Side-chain changes in a minibinder against a PTS EIIB domain

Target, a PTS EIIB type-1 domain-containing protein from Actinomycetota: MPTRSRCAERGTHGIGWRARCARRGKKGEPVSFREVAEQVLQGLGGKDNIKSMEPCITRIRVQLNDPSKLDEGALKQAGAHGVMKMGGAIQVVMGTQSDNIEAEIRRVMDES

Starting binder, 74 residues: PRELRRRSERIIYRYLEIYNEPEYSKRAVRALLRATRMLLSRVEERMYEGSPALRDMREMLIYIRNQLREMLAQ

Co-folded model of the target and the binder:
Amino acid sequence: MPTRSRCAERGTHGIGWRARCARRGKKGEPVSFREVAEQVLQGLGGKDNIKSMEPCITRIRVQLNDPSKLDEGALKQAGAHGVMKMGGAIQVVMGTQSDNIEAEIRRVMDES
Amino acid sequence: PRELRRRSERIIYRYLEIYNEPEYSKRAVRALLRATRMLLSRVEERMYEGSPALRDMREMLIYIRNQLREMLAQ
């Protein structure tokens, strides 16, 4: 049984703007948080480019050492709804799984 | 505060929808700008509470308001 969802199944324009549940997986299965976290980390310019990071409900707040390494397209492919550049920090809007994804990013960074 | 958060999140998602369109409607931008200004006013009325969540909402709504104004100026 699906849980209650605010995302009424609006015949979206496909996957171009990644409606909710934009996670892509083979054979329709959800992509692991590990795969998403690795893709997001790459889109942020890698471990050494992250000055600080924290989750905020539907967003991940990140400060980057070199903002020019930010690959917004890669973040959107990883499932981000978008990125908001607010002065020296960015907000990566991942949705309701942002805290899980941020935690997994930390694990990936600690492993390397 | 839960209602303000839901409304601010809806504004964030709608803004990203419009911003990511290759060709967006200025009518849609104006409508969202009005909604953003209204919600910002409600958040600002409660800033005396000192809530970090309200400060975050205010910061985000100001950013979006400024972006929408810039989009209309183009």

The target site was a patch of strands bearing hydrophobic M84, M86 and V93, basic R59 and R61, and H81, G82 and Q91, beside loop residues I57 and T58. The binder's first helix ran from the loop toward H81, and its third helix covered the arginines and methionines. All structures here were modeled, and every statement about binding is a prediction from those models, not a measurement.

Each design was compared with the parent, the best binder up to that point.

1. P1L/E9D/L16F underperformed the starting binder in silico. Binder P1 had been free of the target, while E9 had rested on target T58 and L16 on target H81, G82 and V93. The model could not place this design reliably, so there were no new contacts to interpret.

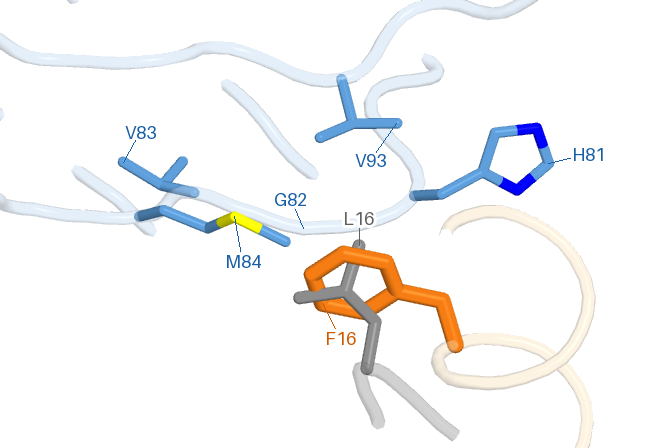
L16F near target H81, G82 and V93, with the old side chain gray, the new one orange and target residues blue. Here and below, any dashes link polar atoms that lie close in one sampled model; the discussion ignores those that don't recur across predictions.

2. E3R/E9D left predicted binding about the same, and the parent stayed. Position 3 made no lasting contact with either charge. The shorter D9 only grazed target T58, while binder I64 picked up target M84.

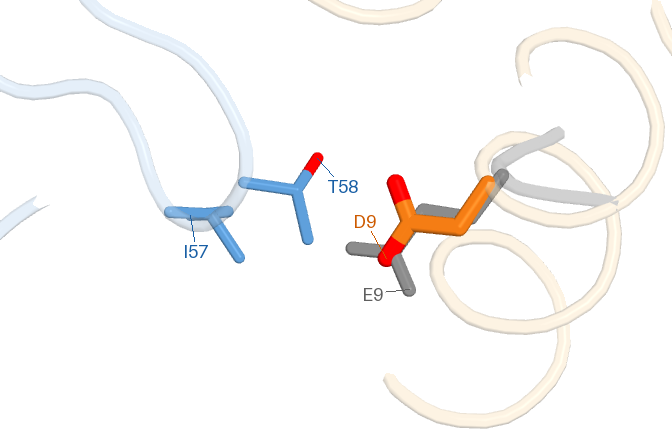
E9D beside target I57 and T58.

3. E9D/L16I/E17K was disfavored by the calculation. D9 hydrogen-bonded to target T58, I16 added target M84 to the leucine's contacts, and position 17 stayed off the interface. These apparent gains did not explain the decline.

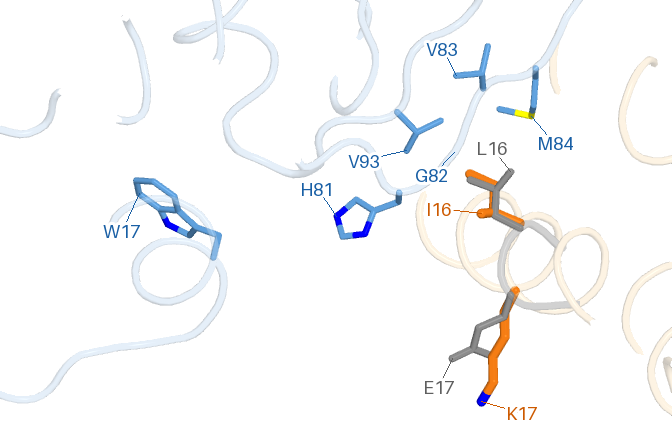
L16I and E17K with target W17, H81, G82, M84 and V93.

4. Y13M/L16F/M60E outperformed the parent in silico and replaced it. The binder shifted, with M13 reaching target T58 and V93 as well as H81, and F16 extending onto target M84. On the third helix, M60 had only packed against target R59, M84, M86 and Q91, whereas E60 formed a salt bridge to R59 and a hydrogen bond to Q91. An acid plausibly suited this basic spot, though the three changes were not separated.

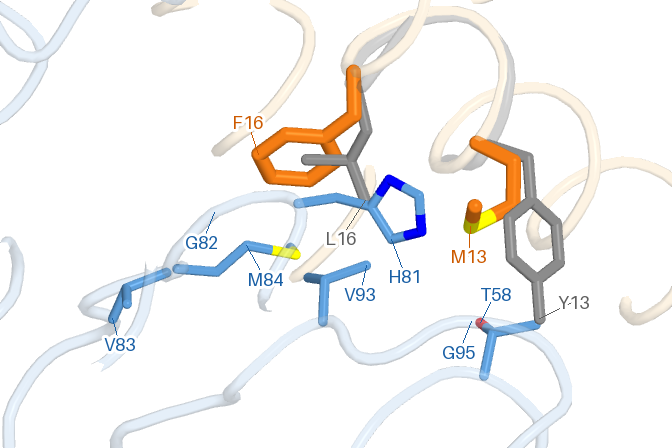
L16F and Y13M near target T58, H81, M84 and V93, with the old binder laid onto the new pose.

5. R5M/E9D was expected to enhance affinity and became the parent. R5 had leaned on target I57, while M5 only brushed it and target C56. D9 kept the glutamate's links to target T58 and R59 and added a hydrogen bond to the T58 backbone. The shorter acid may have fitted the loop better in this pose, but it had brought no gain in earlier combinations, and removing a positive charge near a basic site could also have helped.

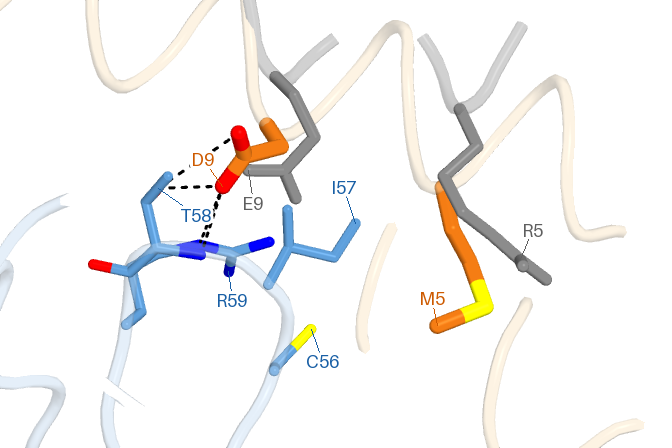
E9D and R5M beside target C56, I57, T58 and R59.

6. S8T/D9E/E60M gave weaker predicted binding. Position 8 stayed clear of the target, and E9 lost the backbone hydrogen bond to target T58. The parent's E60 had bridged both target R59 and R61 and hydrogen-bonded to Q91. Methionine offered only packing there, a likely cost.

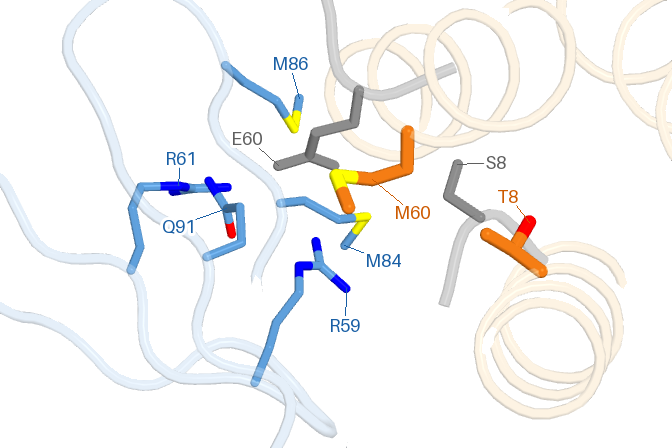
E60M and S8T, with target R59, R61, M84, M86 and Q91.

7. The calculation strongly disfavored E60Q/Y63M. It removed the charge facing the target arginines and the aromatic ring lying on target M84 and M86. No dependable pose emerged, so the two losses could not be weighed.

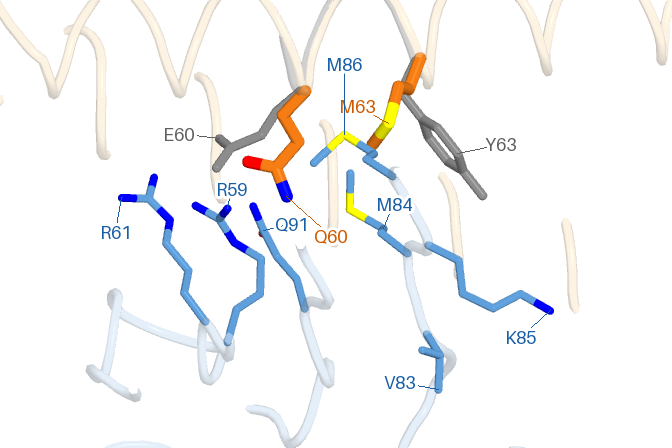
E60Q and Y63M near target R59, R61, M84 and M86, with the variant laid onto the parent's pose.

8. M13F/E21R/E60M underperformed by a wide margin in silico. The binder moved, F13 traded target T58 for target W17 while keeping H81, and M60 could form no salt bridges. Binder D9 also lost contacts with the target loop. Position 21, in a binder loop, stayed out of contact.

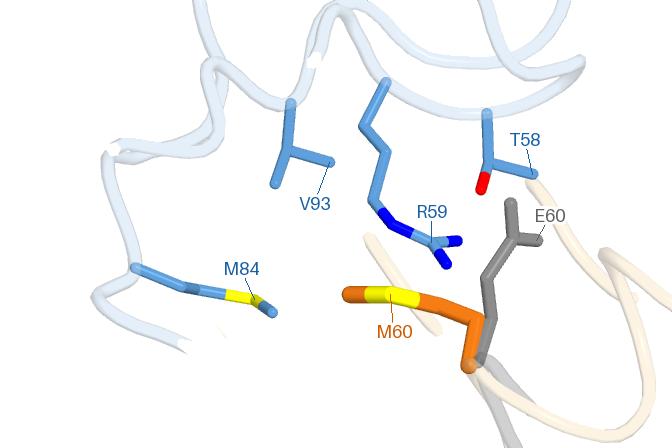
E60M near target T58, R59, M84 and V93, with the old binder laid onto the new pose.

9. Predicted binding was much weaker with M5L/Y63H. L5 packed against target C7 and I57, and H63 still met target M84 and M86, although binder D56 lost its packing on target R61. A smaller, more polar ring may have covered the methionines less well, but the contacts hardly accounted for so large a drop.

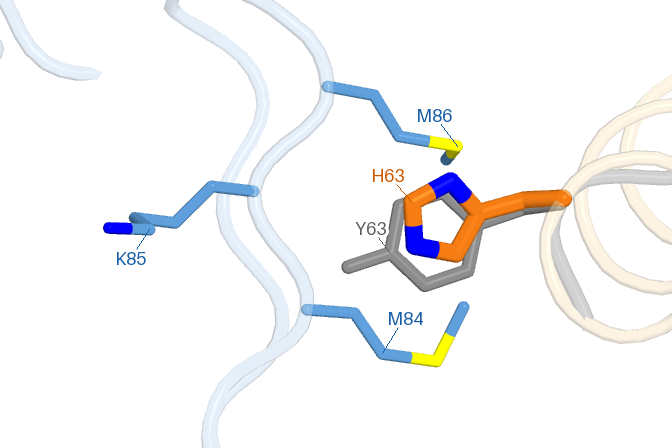
Y63H by target M84, K85 and M86, with the old binder laid onto the new pose.

10. D9E/E60M was expected to reduce affinity sharply. E9 kept the salt bridge to target R59 but lost hold of T58, and M60 merely packed against target R59 and M86. Design 6 differed only by also carrying S8T and had fallen less, which suggested some benefit from T8.

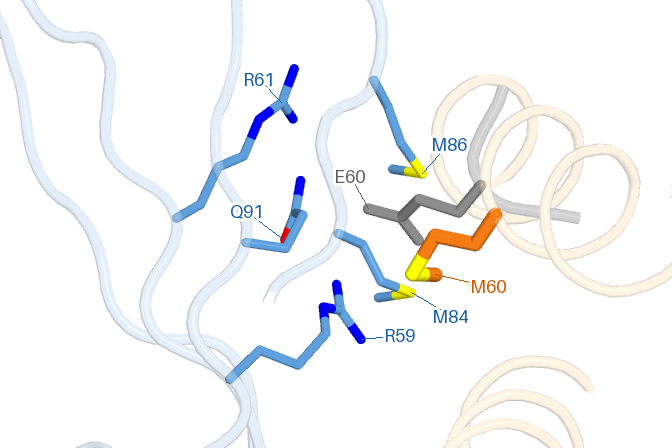
E60M among target R59, R61, M84, M86 and Q91.

11. F16V/E60M was heavily disfavored by the calculation. The small valine still met target H81 and G82 but no longer reached M84 or V93, probably leaving that hydrophobic surface less well covered. M60 again gave up the salt bridges, and binder D9 lost its own to target R59.

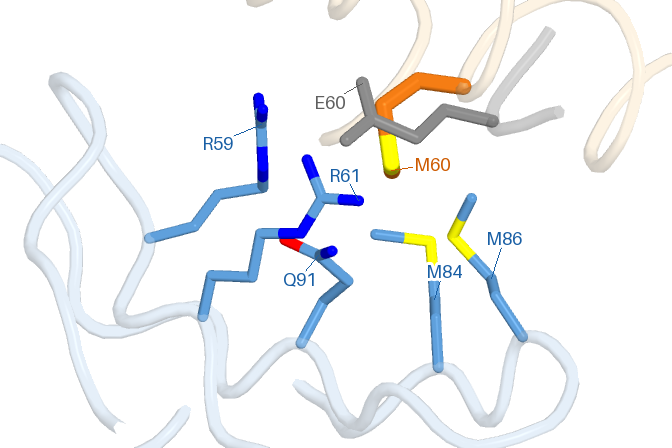
E60M facing target R59, R61, M84, M86 and Q91.

12. With M13L/E60Q, predicted binding was far weaker. The branched L13 kept target H81 but lost T58. Q60, nearly glutamate's shape without its charge, retained only packing on target R59. That pointed to the importance of the charge, although the change at 13 may have contributed.

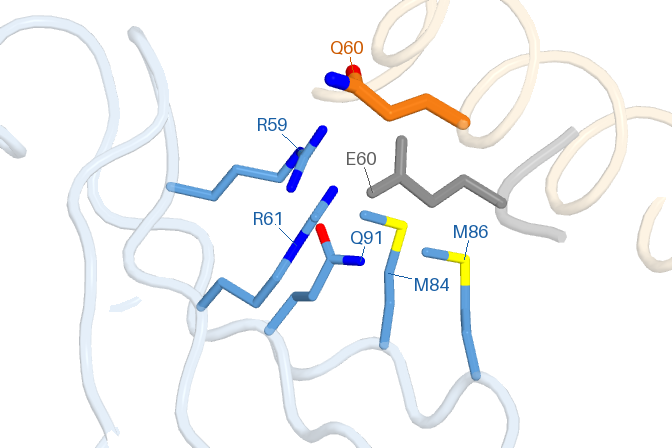
E60Q near target R59, R61, M84, M86 and Q91.

13. E60K/Y63D greatly underperformed in silico, and its placement on the target was uncertain. In the parent's pose, lysine would have faced the target arginines with a like charge, and aspartate would have replaced a ring on the target methionines. Both looked like chemical mismatches.

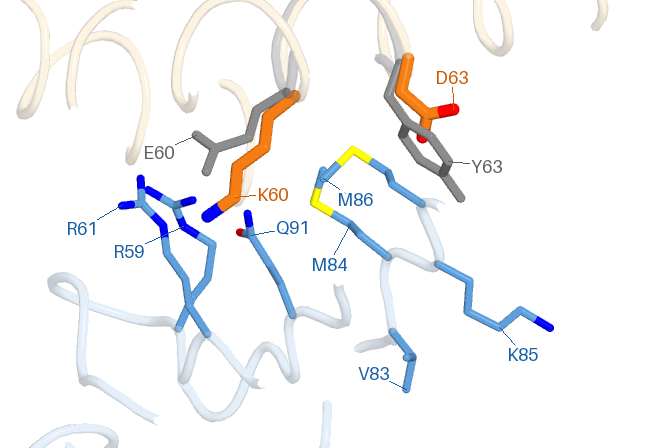
Y63D and E60K near target R59, R61, M84 and M86, with the variant laid onto the parent's pose.

14. S8T/E45A was favored by the calculation and became the parent. Neither position, on the first and second helices respectively, contacted the target steadily before or after, so contacts did not explain the gain. An indirect effect on the binder's fold was possible, and the result agreed with the earlier hint about T8.

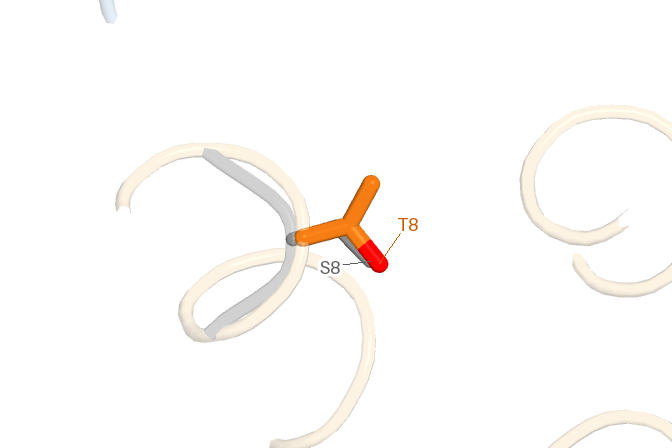
S8T, with no target residue close enough to be drawn.

15. E17M/N20T/E60N was expected to reduce affinity substantially. Position 17 remained out of contact. T20 lost the asparagine's hydrogen bond to the target H81 backbone and only skimmed target K76. Neutral N60 still hydrogen-bonded to target Q91 but formed no salt bridges. The binder shifted, and a new bridge from binder E59 to target R61 apparently did not compensate.

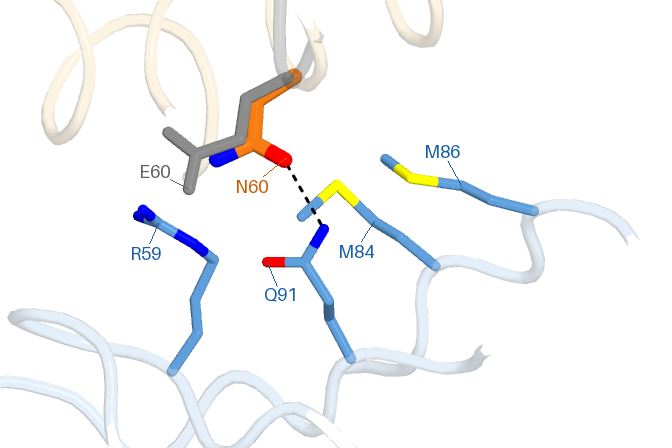
E60N near target R59, M84, M86 and Q91, with the old binder laid onto the new pose.

16. M5R/D9E/E60M, which restored three starting residues, gave much weaker predicted binding. R5 regained packing on target I57, but E9 lost the backbone hydrogen bond to target T58, and M60 replaced charge pairing with packing. Binder D56 gained a salt bridge to target R59, seemingly a poor substitute for those of E60.

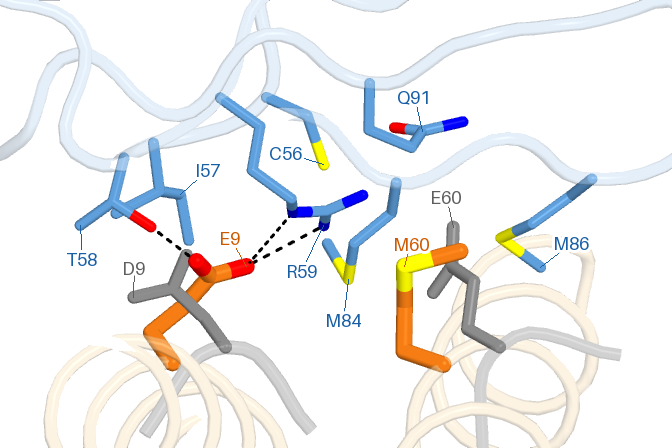
E60M and D9E with target I57, T58, R59, M84, M86 and Q91.

17. The calculation strongly disfavored M5Q/E59D. Both positions were marginal before and after, with binder residue 5 near target I57 and binder residue 59 near target M86. The pose shifted and binder I64 left target M84, but the local contacts gave no clear cause for a loss this large.

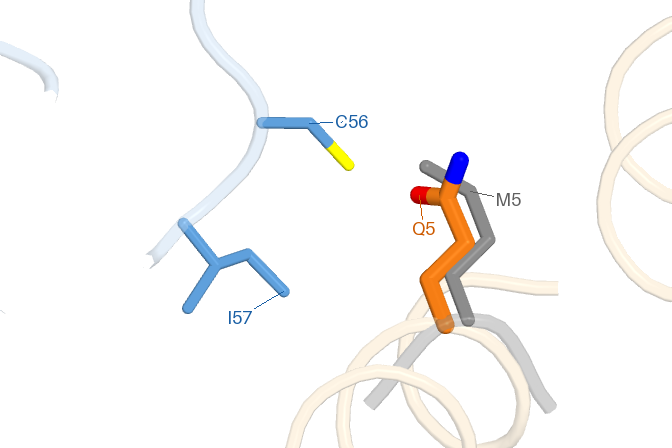
M5Q beside target C56 and I57.

18. D9Y/E60S, which removed both central acids, underperformed severely in silico. Bulky Y9 packed on target T58 and G95 without the aspartate's hydrogen bonds or salt bridge, and little S60 kept only a hydrogen bond to target R59. The binder moved, and its I12 and I64 both came off target M84.

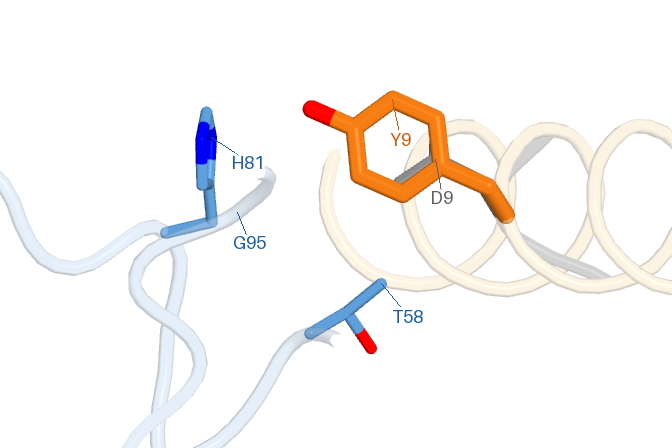
D9Y near target T58, H81 and G95, with the old binder laid onto the new pose.

The best binder overall was design 14, carrying R5M/S8T/E9D/Y13M/L16F/E45A/M60E. Its interface was modeled with confidence, and its predicted binding was far stronger than that of the starting binder.

Final sequence: PRELMRRTDRIIMRYFEIYNEPEYSKRAVRALLRATRMLLSRVEARMYEGSPALRDMREELIYIRNQLREMLAQ

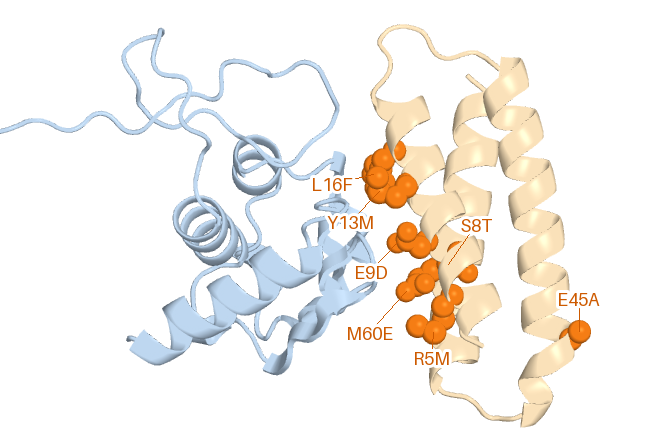
The final complex, with the target pale blue, the binder pale orange and side chains differing from the start as orange spheres.

Overall, the predictions favored acids facing the target's arginines, next to a broad hydrophobic contact. Binder E60 paired with target R59, R61 and Q91, supported by binder D56 at R61. Binder D9 engaged target R59 and hydrogen-bonded to both the side chain and backbone of T58. Binder I12, F16, Y63 and I64 gathered around target M84, with F16 also covering H81, G82 and V93, and Y63 reaching M86. A flexible M13 spanned target T58 and H81, and binder N20 held the H81 backbone.

The calculations argued most consistently against a neutral or positive residue at binder position 60. They also disfavored designs with a longer side chain than aspartate at 9 once E60 was present, a small one at 16, or replacements for M5, M13, N20 or Y63. All of these came in combination with other changes, so the preference at any single position remained an inference.